# Mutating a nanobody against a Pseudomonas PilZ domain-containing protein

The target was a PilZ domain-containing protein from Pseudomonas, or possibly one domain of it: MIVTMPDGVSRSYTGVDFYYCLGKVRQEFPDVRFLCKGAKINVHPSRMSSQMANGIVAYELRWGEPADEGDIVNIFDYEDKDLVTDIQEQSDYYQGWLQSLSNS

The starting binder was this nanobody, numbered sequentially along the chain: QVQLVESGGGSVQAGGSLRLSCAASGTTSSITWMGWFRQAPGKEREGVAALTKSSEYTYYADSVKGRFTVSLDNAKNTVYLQMNSLKPEDTALYYCAAEAARSSGRRRRPPEIYWGQGTQVTVSA

A model of the two together, with the target as the first chain:
């Protein structure tokens, strides 16, 4: 994945998938707001997307509810709400979401 | 639990066609994705084609674009792979795969990929 920053500097990111690469970019440039669904706290890649579609689509999770096909979004679609810089916050949200399902 | 049963594999000459089928059973309402992977001897398993249950998102490996078509019959919970213009390099064990979210009242786990046993496709020059 090649990313060009506003200052014109381009960097190449390689990894497991695009979701992970986007996480690396966001951690390297914490003062930059990446206005996309892949930066939302509640967006986590599906395992099939990671293995098949390079993680370009993910689940937009709803607390307390199982993942559904209607929750699938493209990580590069525009978003300006609930963005986080640290991918660990997304991982922590995902773990909490898993626990929220045990009460259903 | 999701169970997957593949069929339709076989031997063909280069340029031929085959159609693979995979029927899903069990907790099929929890499936979000279905698709096909393949593995040739001594190589890593690779994704071939997949789609969401709504078919809104469909993905193909670059090596099969334009030759293979993945499709889904939701009424039968069956995913198909139409393979046209087959080449010797398409020779592999083809696996059906489905990703399913768990929704039971017991301790929940992350969505998991379920695998079929595989069906062999052999393409001779």
């Amino acid at each position: 994945m090649i990313v060009t920053m506003p200052d014109g500097v381009s960097r190449s990111y390689t990894g497991v998938d695009f979701y992970y690469c986007l996480g690396k970019v966001r951690q390297e440039f914490p003062d930059v707001r990446f206005l996309c669904k892949g930066a939302k706290i509640n967006v986590h890649p599906s395992r099939m997307s990671s293995q098949m579609a390079n993680g370009i689509v993910a689940y937009e999770l709803r607390w307390g509810e199982p993942a559904d096909e209607g929750d699938i979004v493209n990580i590069f679609d525009y978003e300006d709400k609930d963005l986080v810089t640290d991918i660990q916050e997304q991982s922590d949200y995902y773990q909490g979401w898993l626990q929220s399902l045990s009460n259903s | 639990q999701v169970q997957l049963v593949e069929s339709g594999g076989g031997s063909v000459q280069a340029g031929g066609s085959l159609r693979l089928s995979c029927a899903a059973s069990g907790t099929t309402s929890s499936i979000t994705w279905m698709g096909w992977f393949r593995q040739a001897p001594g190589k890593e398993r690779e994704g071939v084609a997949a789609l969401t249950k709504s078919s809104e998102y469909t993905y193909y490996a670059d090596s099969v674009k334009g030759r293979f078509t993945v499709s889904l019959d939701n009424a039968k919970n069956t995913v198909y792979l139409q393979m046209n213009s087959l080449k010797p390099e398409d020779t592999a064990l083809y696996y059906c795969a489905a990703e399913a979210a768990r929704s039971s009242g017991r301790r929940r786990r992350p969505p998991e990929i379920y695998w079929g046993q595989g069906t062999q496709v052999t393409v001779s020059a």

Nothing was measured in a lab; every structure and effect came from computational prediction.

## S104I + R108K + R109L

With S104I + R108K + R109L, the binder's predicted hold on the target was essentially unchanged. In CDR3, K108 kept the arginine's contact with target L101 and added P66, while binder residues 104 and 109 contributed little before or after. The starting design remained the reference, to be replaced only by a better candidate.

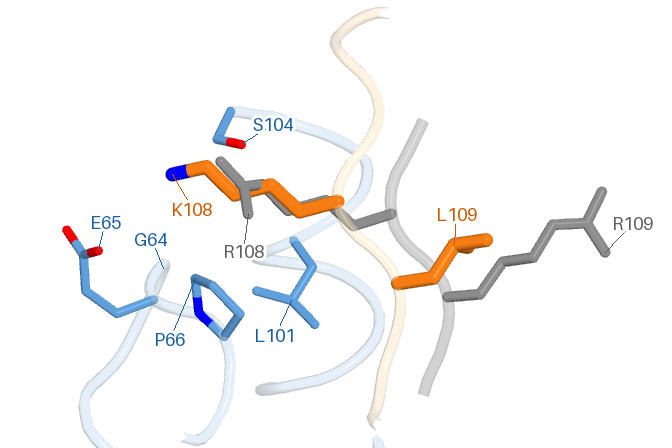
R108K and R109L near target P66 and L101, with the old binder laid onto the new pose (old side chains gray, new ones orange, target residues blue). The close-ups each come from a single predicted structure, whose polar contacts are dashed; the description keeps to bonds found in a majority of the models.

## T32I + E99H + I113R

T32I + E99H + I113R was predicted to be strongly unfavorable, and the binder could not be placed reliably. In the reference, binder T32 and E99 both hydrogen-bonded to target Y59, and E99 also bonded to the backbone of target R47 and M48. Disrupting that network was a plausible cause, as was putting an arginine beside target R47.

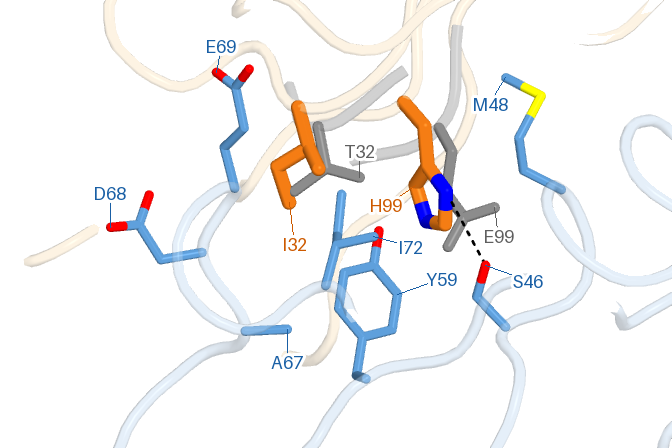
T32I and E99H with target M48, Y59, D68 and E69.

## Y59M + R102G + S103A

Introducing Y59M + R102G + S103A left predicted binding about steady. Binder M59 kept the tyrosine's contact with target A53 and exchanged I56 for V57, one hydrophobic neighbor for another. Binder positions 102 and 103 only grazed target P66 in either form.

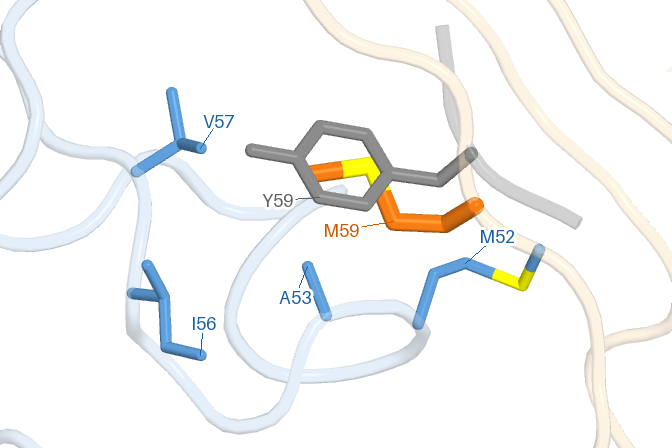
Binder Y59M beside target A53, I56 and V57.

## W33I + S55E + R107I

Applied to the reference, W33I + S55E + R107I favored predicted binding. Binder W33 had hydrogen-bonded to target S46 and touched M48, S49 and V57; the smaller isoleucine kept only M48. Binder residues 55 and 107 made no lasting contact before or after.

The gains appeared in CDR2, where Y57 reached target N74 and hydrogen-bonded to D77, and binder Y59 bonded to the backbone of target M52. Removing the bulky indole may have let this loop settle, although no candidate isolated that change. All three mutations entered the new reference.

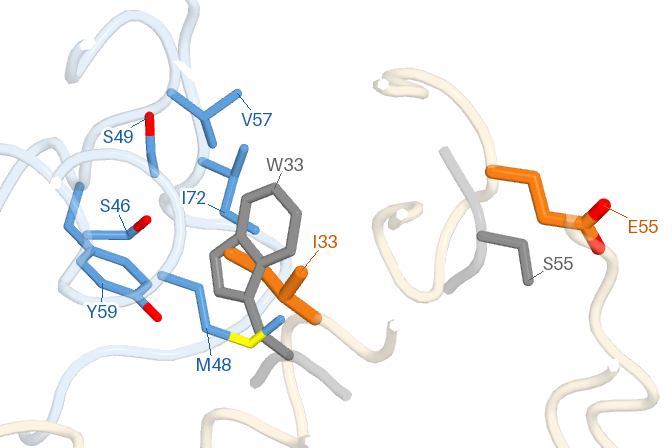
W33I and S55E with target S46, M48, S49 and V57.

## Y59R + R108Y + E112Y

The expected effect of Y59R + R108Y + E112Y on affinity was detrimental. Binder R59 still touched target A53 but lost the tyrosine's packing and hydrogen bond with M52, and binder Y57 let go of target D77. Binder Y108 preserved the contacts with target P66 and L101, and position 112 had been marginal, so CDR2 seemed the likelier source of the loss.

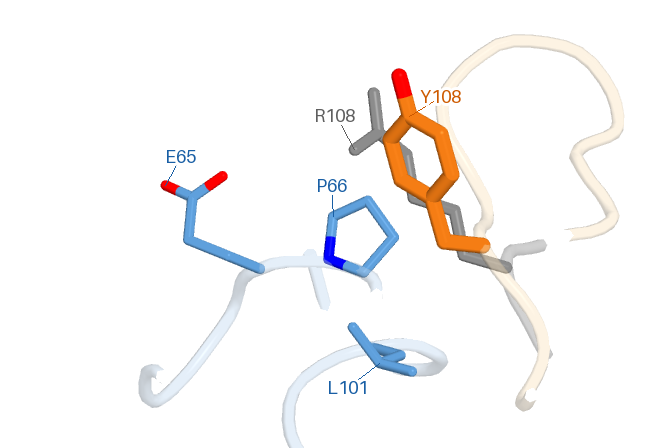
R108Y beside target E65, P66 and L101.

## T32N + T52N + R106K

With T32N + T52N + R106K, the modelled grip stayed about the same. Binder N32 kept the hydrogen bond to target Y59 and added bonds to the backbone of A67 and E69. Binder N52 traded packing against target I72 for a bond to E69, while position 106 remained unengaged. The extra bonds may only have repaid the cost of stripping water from polar groups.

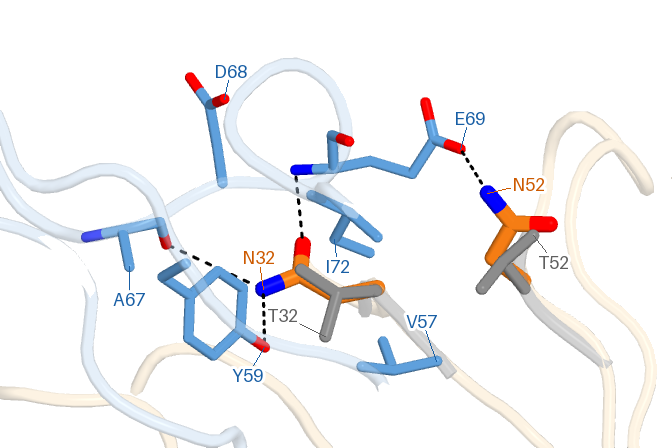
T32N and T52N among target Y59, A67, E69 and I72.

## Y59F + E99D + I113H

Y59F + E99D + I113H was computed to be highly unfavorable. Binder D99, one methylene shorter than glutamate, bonded to target S46 and Y59 but no longer reached the backbone of R47 and M48. Binder F59 lacked the hydroxyl for bonding to target M52. A new bond from binder H113 to the target's M48 backbone evidently did not compensate.

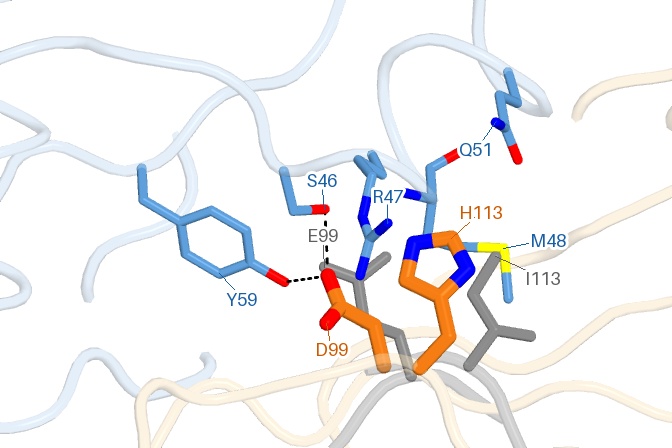
E99D and I113H around target S46, R47, M48 and Y59.

## T32Y + G35L + I113W

Introducing T32Y + G35L + I113W gave much looser predicted binding and no trustworthy pose. All three residues grew substantially. Binder T32 had sat against target Y59, G35 close to M48, and I113 against R47 and M48, so crowding was a reasonable explanation.

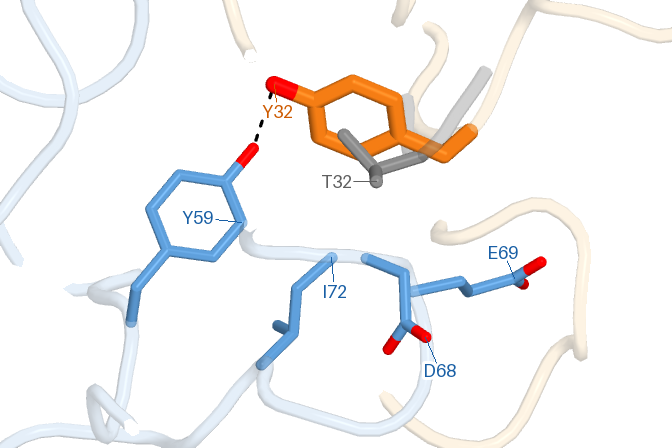
T32Y with target Y59, D68, E69 and I72.

## M34W + R108P + E112Y

On the reference, M34W + R108P + E112Y was roughly neutral for predicted binding. Binder residue 108 shifted from target P66 and L101 to L98 and S102, while positions 34 and 112 stayed peripheral. The bond from binder Y57 to target D77 disappeared without an overall penalty, suggesting that it was dispensable here.

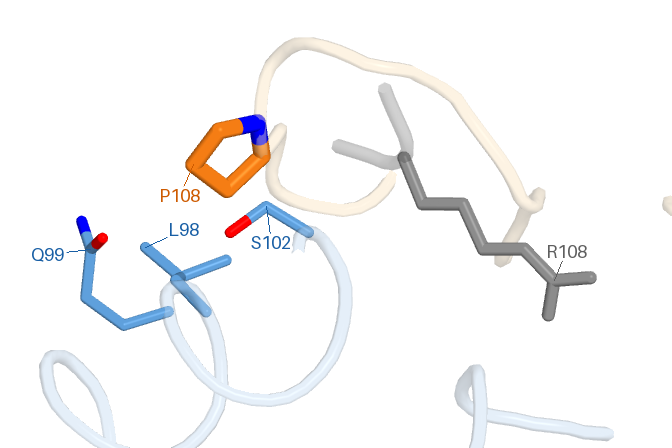
R108P near target L98 and S102, with the old binder laid onto the new pose.

## T28I + I33M + P111D

The predicted effect of T28I + I33M + P111D on affinity was harmful. Binder M33 still met target M48, and position 28 stayed out of contact. Binder P111 had rested on target Y59 and A67, whereas aspartate only skimmed the surface. A carboxylate was probably a poor substitute for that nonpolar ring, even with target R47 nearby.

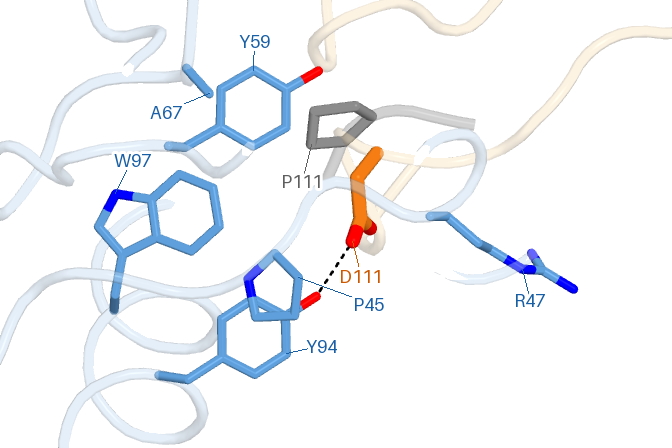
P111D near target R47, Y59, A67 and Y94.

## T52Y + P110L + P111I

With T52Y + P110L + P111I, the predicted hold loosened sharply. Binder L110 touched target L101 instead of the helical W97 and L98, and binder I111 gave up target A67 while gaining a backbone bond to R47. Binder Y52 added target V57, but its neighbors K53 and S54 each lost a contact with target E69. Both loops may have been displaced, CDR3 through losing its stiff prolines.

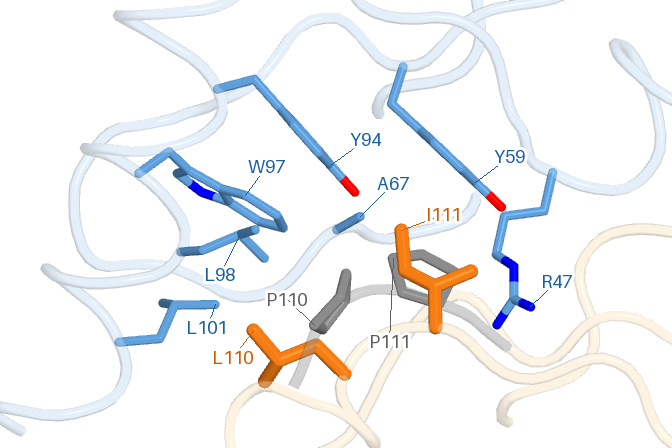
P110L and P111I with target R47, Y59, W97, L98 and L101.

## I33T + Y57F + P111L

I33T + Y57F + P111L was unfavorable in the prediction. Binder T33 retained target M48, and F57 retained the tyrosine's packing but could not bond to target D77. Binder L111 behaved much as isoleucine had, losing target A67 and bonding through its backbone to R47. CDR2 contacts with target E69 thinned again.

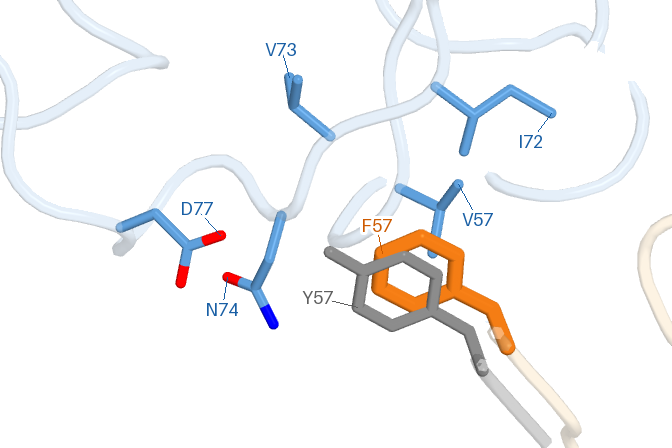
Y57F against target V57, I72, N74 and D77.

## S54K + Y59M + E99N

Introducing S54K + Y59M + E99N made predicted binding far weaker, with no dependable placement of the binder. All three original residues had made hydrogen bonds: binder S54 to target E69, binder Y59 to target M52, and binder E99 to target R47, M48 and Y59. Y59M had been tolerated earlier, but before the M52 bond formed, so it could not be cleared here.

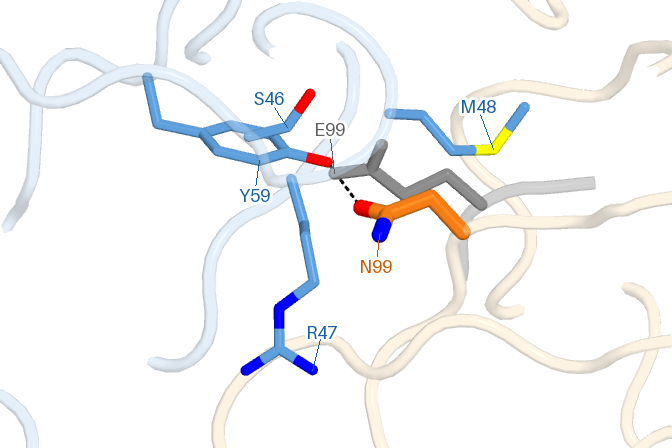
E99N with target S46, R47, M48 and Y59.

## S54V + A97E + R109F

Applied to the reference, S54V + A97E + R109F strongly disfavored modelled binding and left the pose uncertain. Binder A97 had lain against target M48, where a larger, charged glutamate would probably fit badly. Valine also removed the binder's S54 hydroxyl, a partner of target E69. Binder R109 had only brushed target L101.

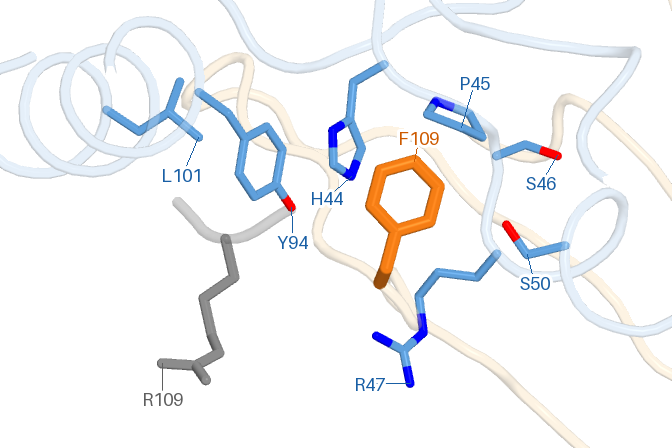
R109F near target P45, R47 and L101, with the variant laid onto the reference pose.

## T32K + Y59W + R108F

The expected effect of T32K + Y59W + R108F on affinity was severely detrimental. Binder K32 formed a salt bridge with target D68 but abandoned target Y59 and E69. Binder W59 kept its packing without the bond to target M52, and F108 kept the arginine's partners. The new charge pair apparently could not replace the lost hydrogen bonds.

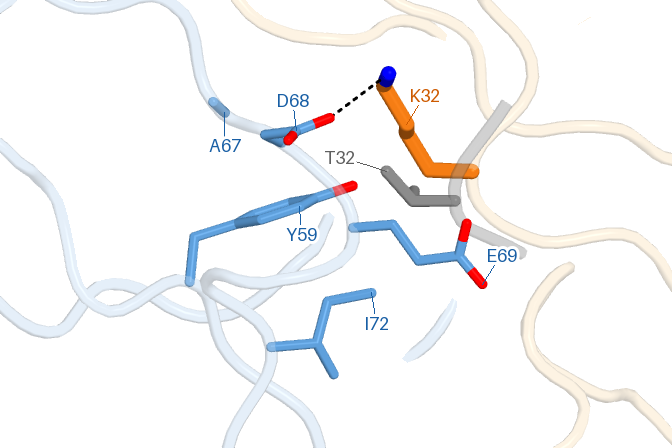
T32K among target Y59, D68 and E69.

## T32S + I33F + G35F

With T32S + I33F + G35F, the computed hold slackened greatly, and no convincing complex emerged. Serine preserved the hydroxyl at binder position 32, so suspicion fell more on the two aromatic rings, introduced where binder I33 and G35 had bordered target M48.

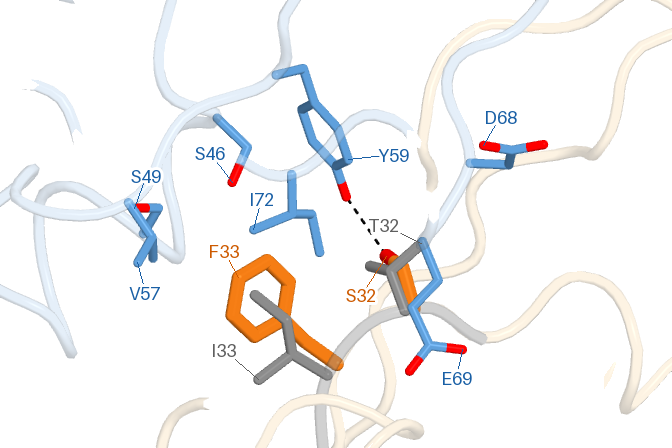
T32S and I33F with target S46, V57, Y59 and E69.

## T52G + E112N + I113M

T52G + E112N + I113M was predicted to be unfavorable. Binder M113 still lay against target R47 and M48, and position 112 remained marginal. Glycine lost binder T52's contact with target I72, and binder K53 and S54 both released target E69. A more flexible CDR2 could have explained this.

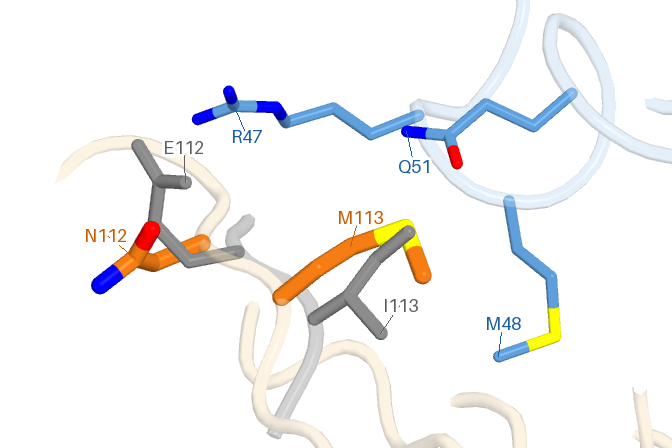
E112N and I113M beside target R47, M48 and Q51.

## K53N + Y59R + R109P

Introducing K53N + Y59R + R109P led to much weaker computed binding. Binder N53 gained a hydrogen bond to target E69, but R59 lost the tyrosine's grip on target M52 and A53. Binder P109 made no stable contact, and its neighbor R108 left target L101, perhaps because proline redirected the loop.

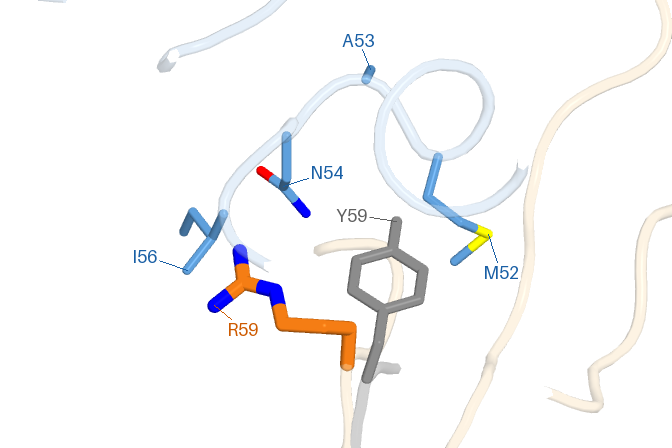
Binder Y59R near target M52, A53, N54 and I56.

## A101S + R102F + R108K

Applied to the reference, A101S + R102F + R108K improved predicted binding. Binder S101 hydrogen-bonded to the backbone of target A67, which alanine had hardly touched, while F102 only grazed target P66. Binder K108 kept target P66 and L101 and added a bond to the G64 backbone, a salt bridge with E65 and contact with target S104.

R108K had made neither polar interaction in the first candidate, so its value probably depended on the surrounding sequence. All three mutations were kept.

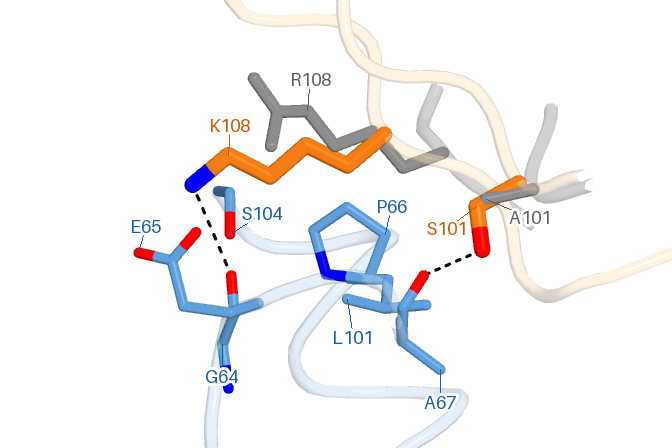
A101S and R108K with target G64, E65, P66 and A67.

## W33I + S55E + A101S + R102F + R107I + R108K

The best design overall carried these six mutations: QVQLVESGGGSVQAGGSLRLSCAASGTTSSITIMGWFRQAPGKEREGVAALTKSEEYTYYADSVKGRFTVSLDNAKNTVYLQMNSLKPEDTALYYCAAEASFSSGRIKRPPEIYWGQGTQVTVSA

It was predicted to bind far better than the starting nanobody, although confidence in its modelled interface was only moderate.

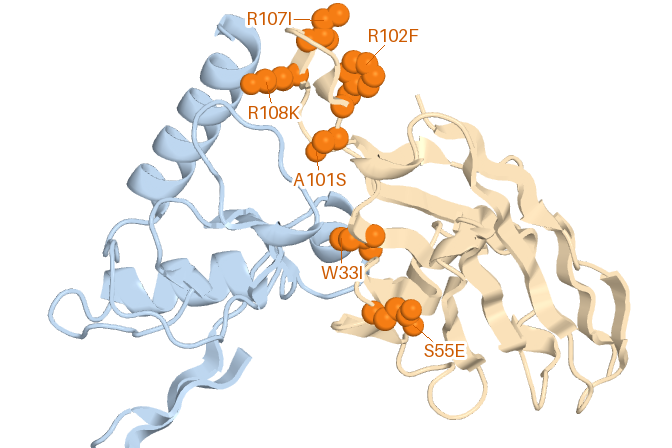
The final complex, with the target pale blue, the binder pale orange and the mutated side chains as orange spheres.

## What the predictions favored

Because mutations came in threes, preferences at single positions remained inferences. At the center, the predictions favored a glutamate at binder position 99, long enough to reach both the target's R47 and M48 backbone and its Y59. A compact hydrogen-bonding residue at binder position 32, threonine or asparagine, engaged the same tyrosine. Target M48 suited modest nonpolar neighbors, namely binder I33, A97 and I113, with G35 leaving room.

In CDR2, the favored arrangement had S54 bonding to target E69, Y57 lying across target V57, I72 and N74, and binder Y59 bonding to target M52, which framework F37 also touched. In CDR3, it had P110 against target W97 and L98, P111 against target Y59 and A67, and the hydrogen-bond donors S101 and K108 facing the target loop from G64 to A67.

The predictions argued against bulk at binder position 35, charge at 97, glycine at 52, and replacing E99, P111 or I113, or binder Y59 once its hydrogen bond had formed. New polar contacts were favored when they extended the interface and left its central network intact.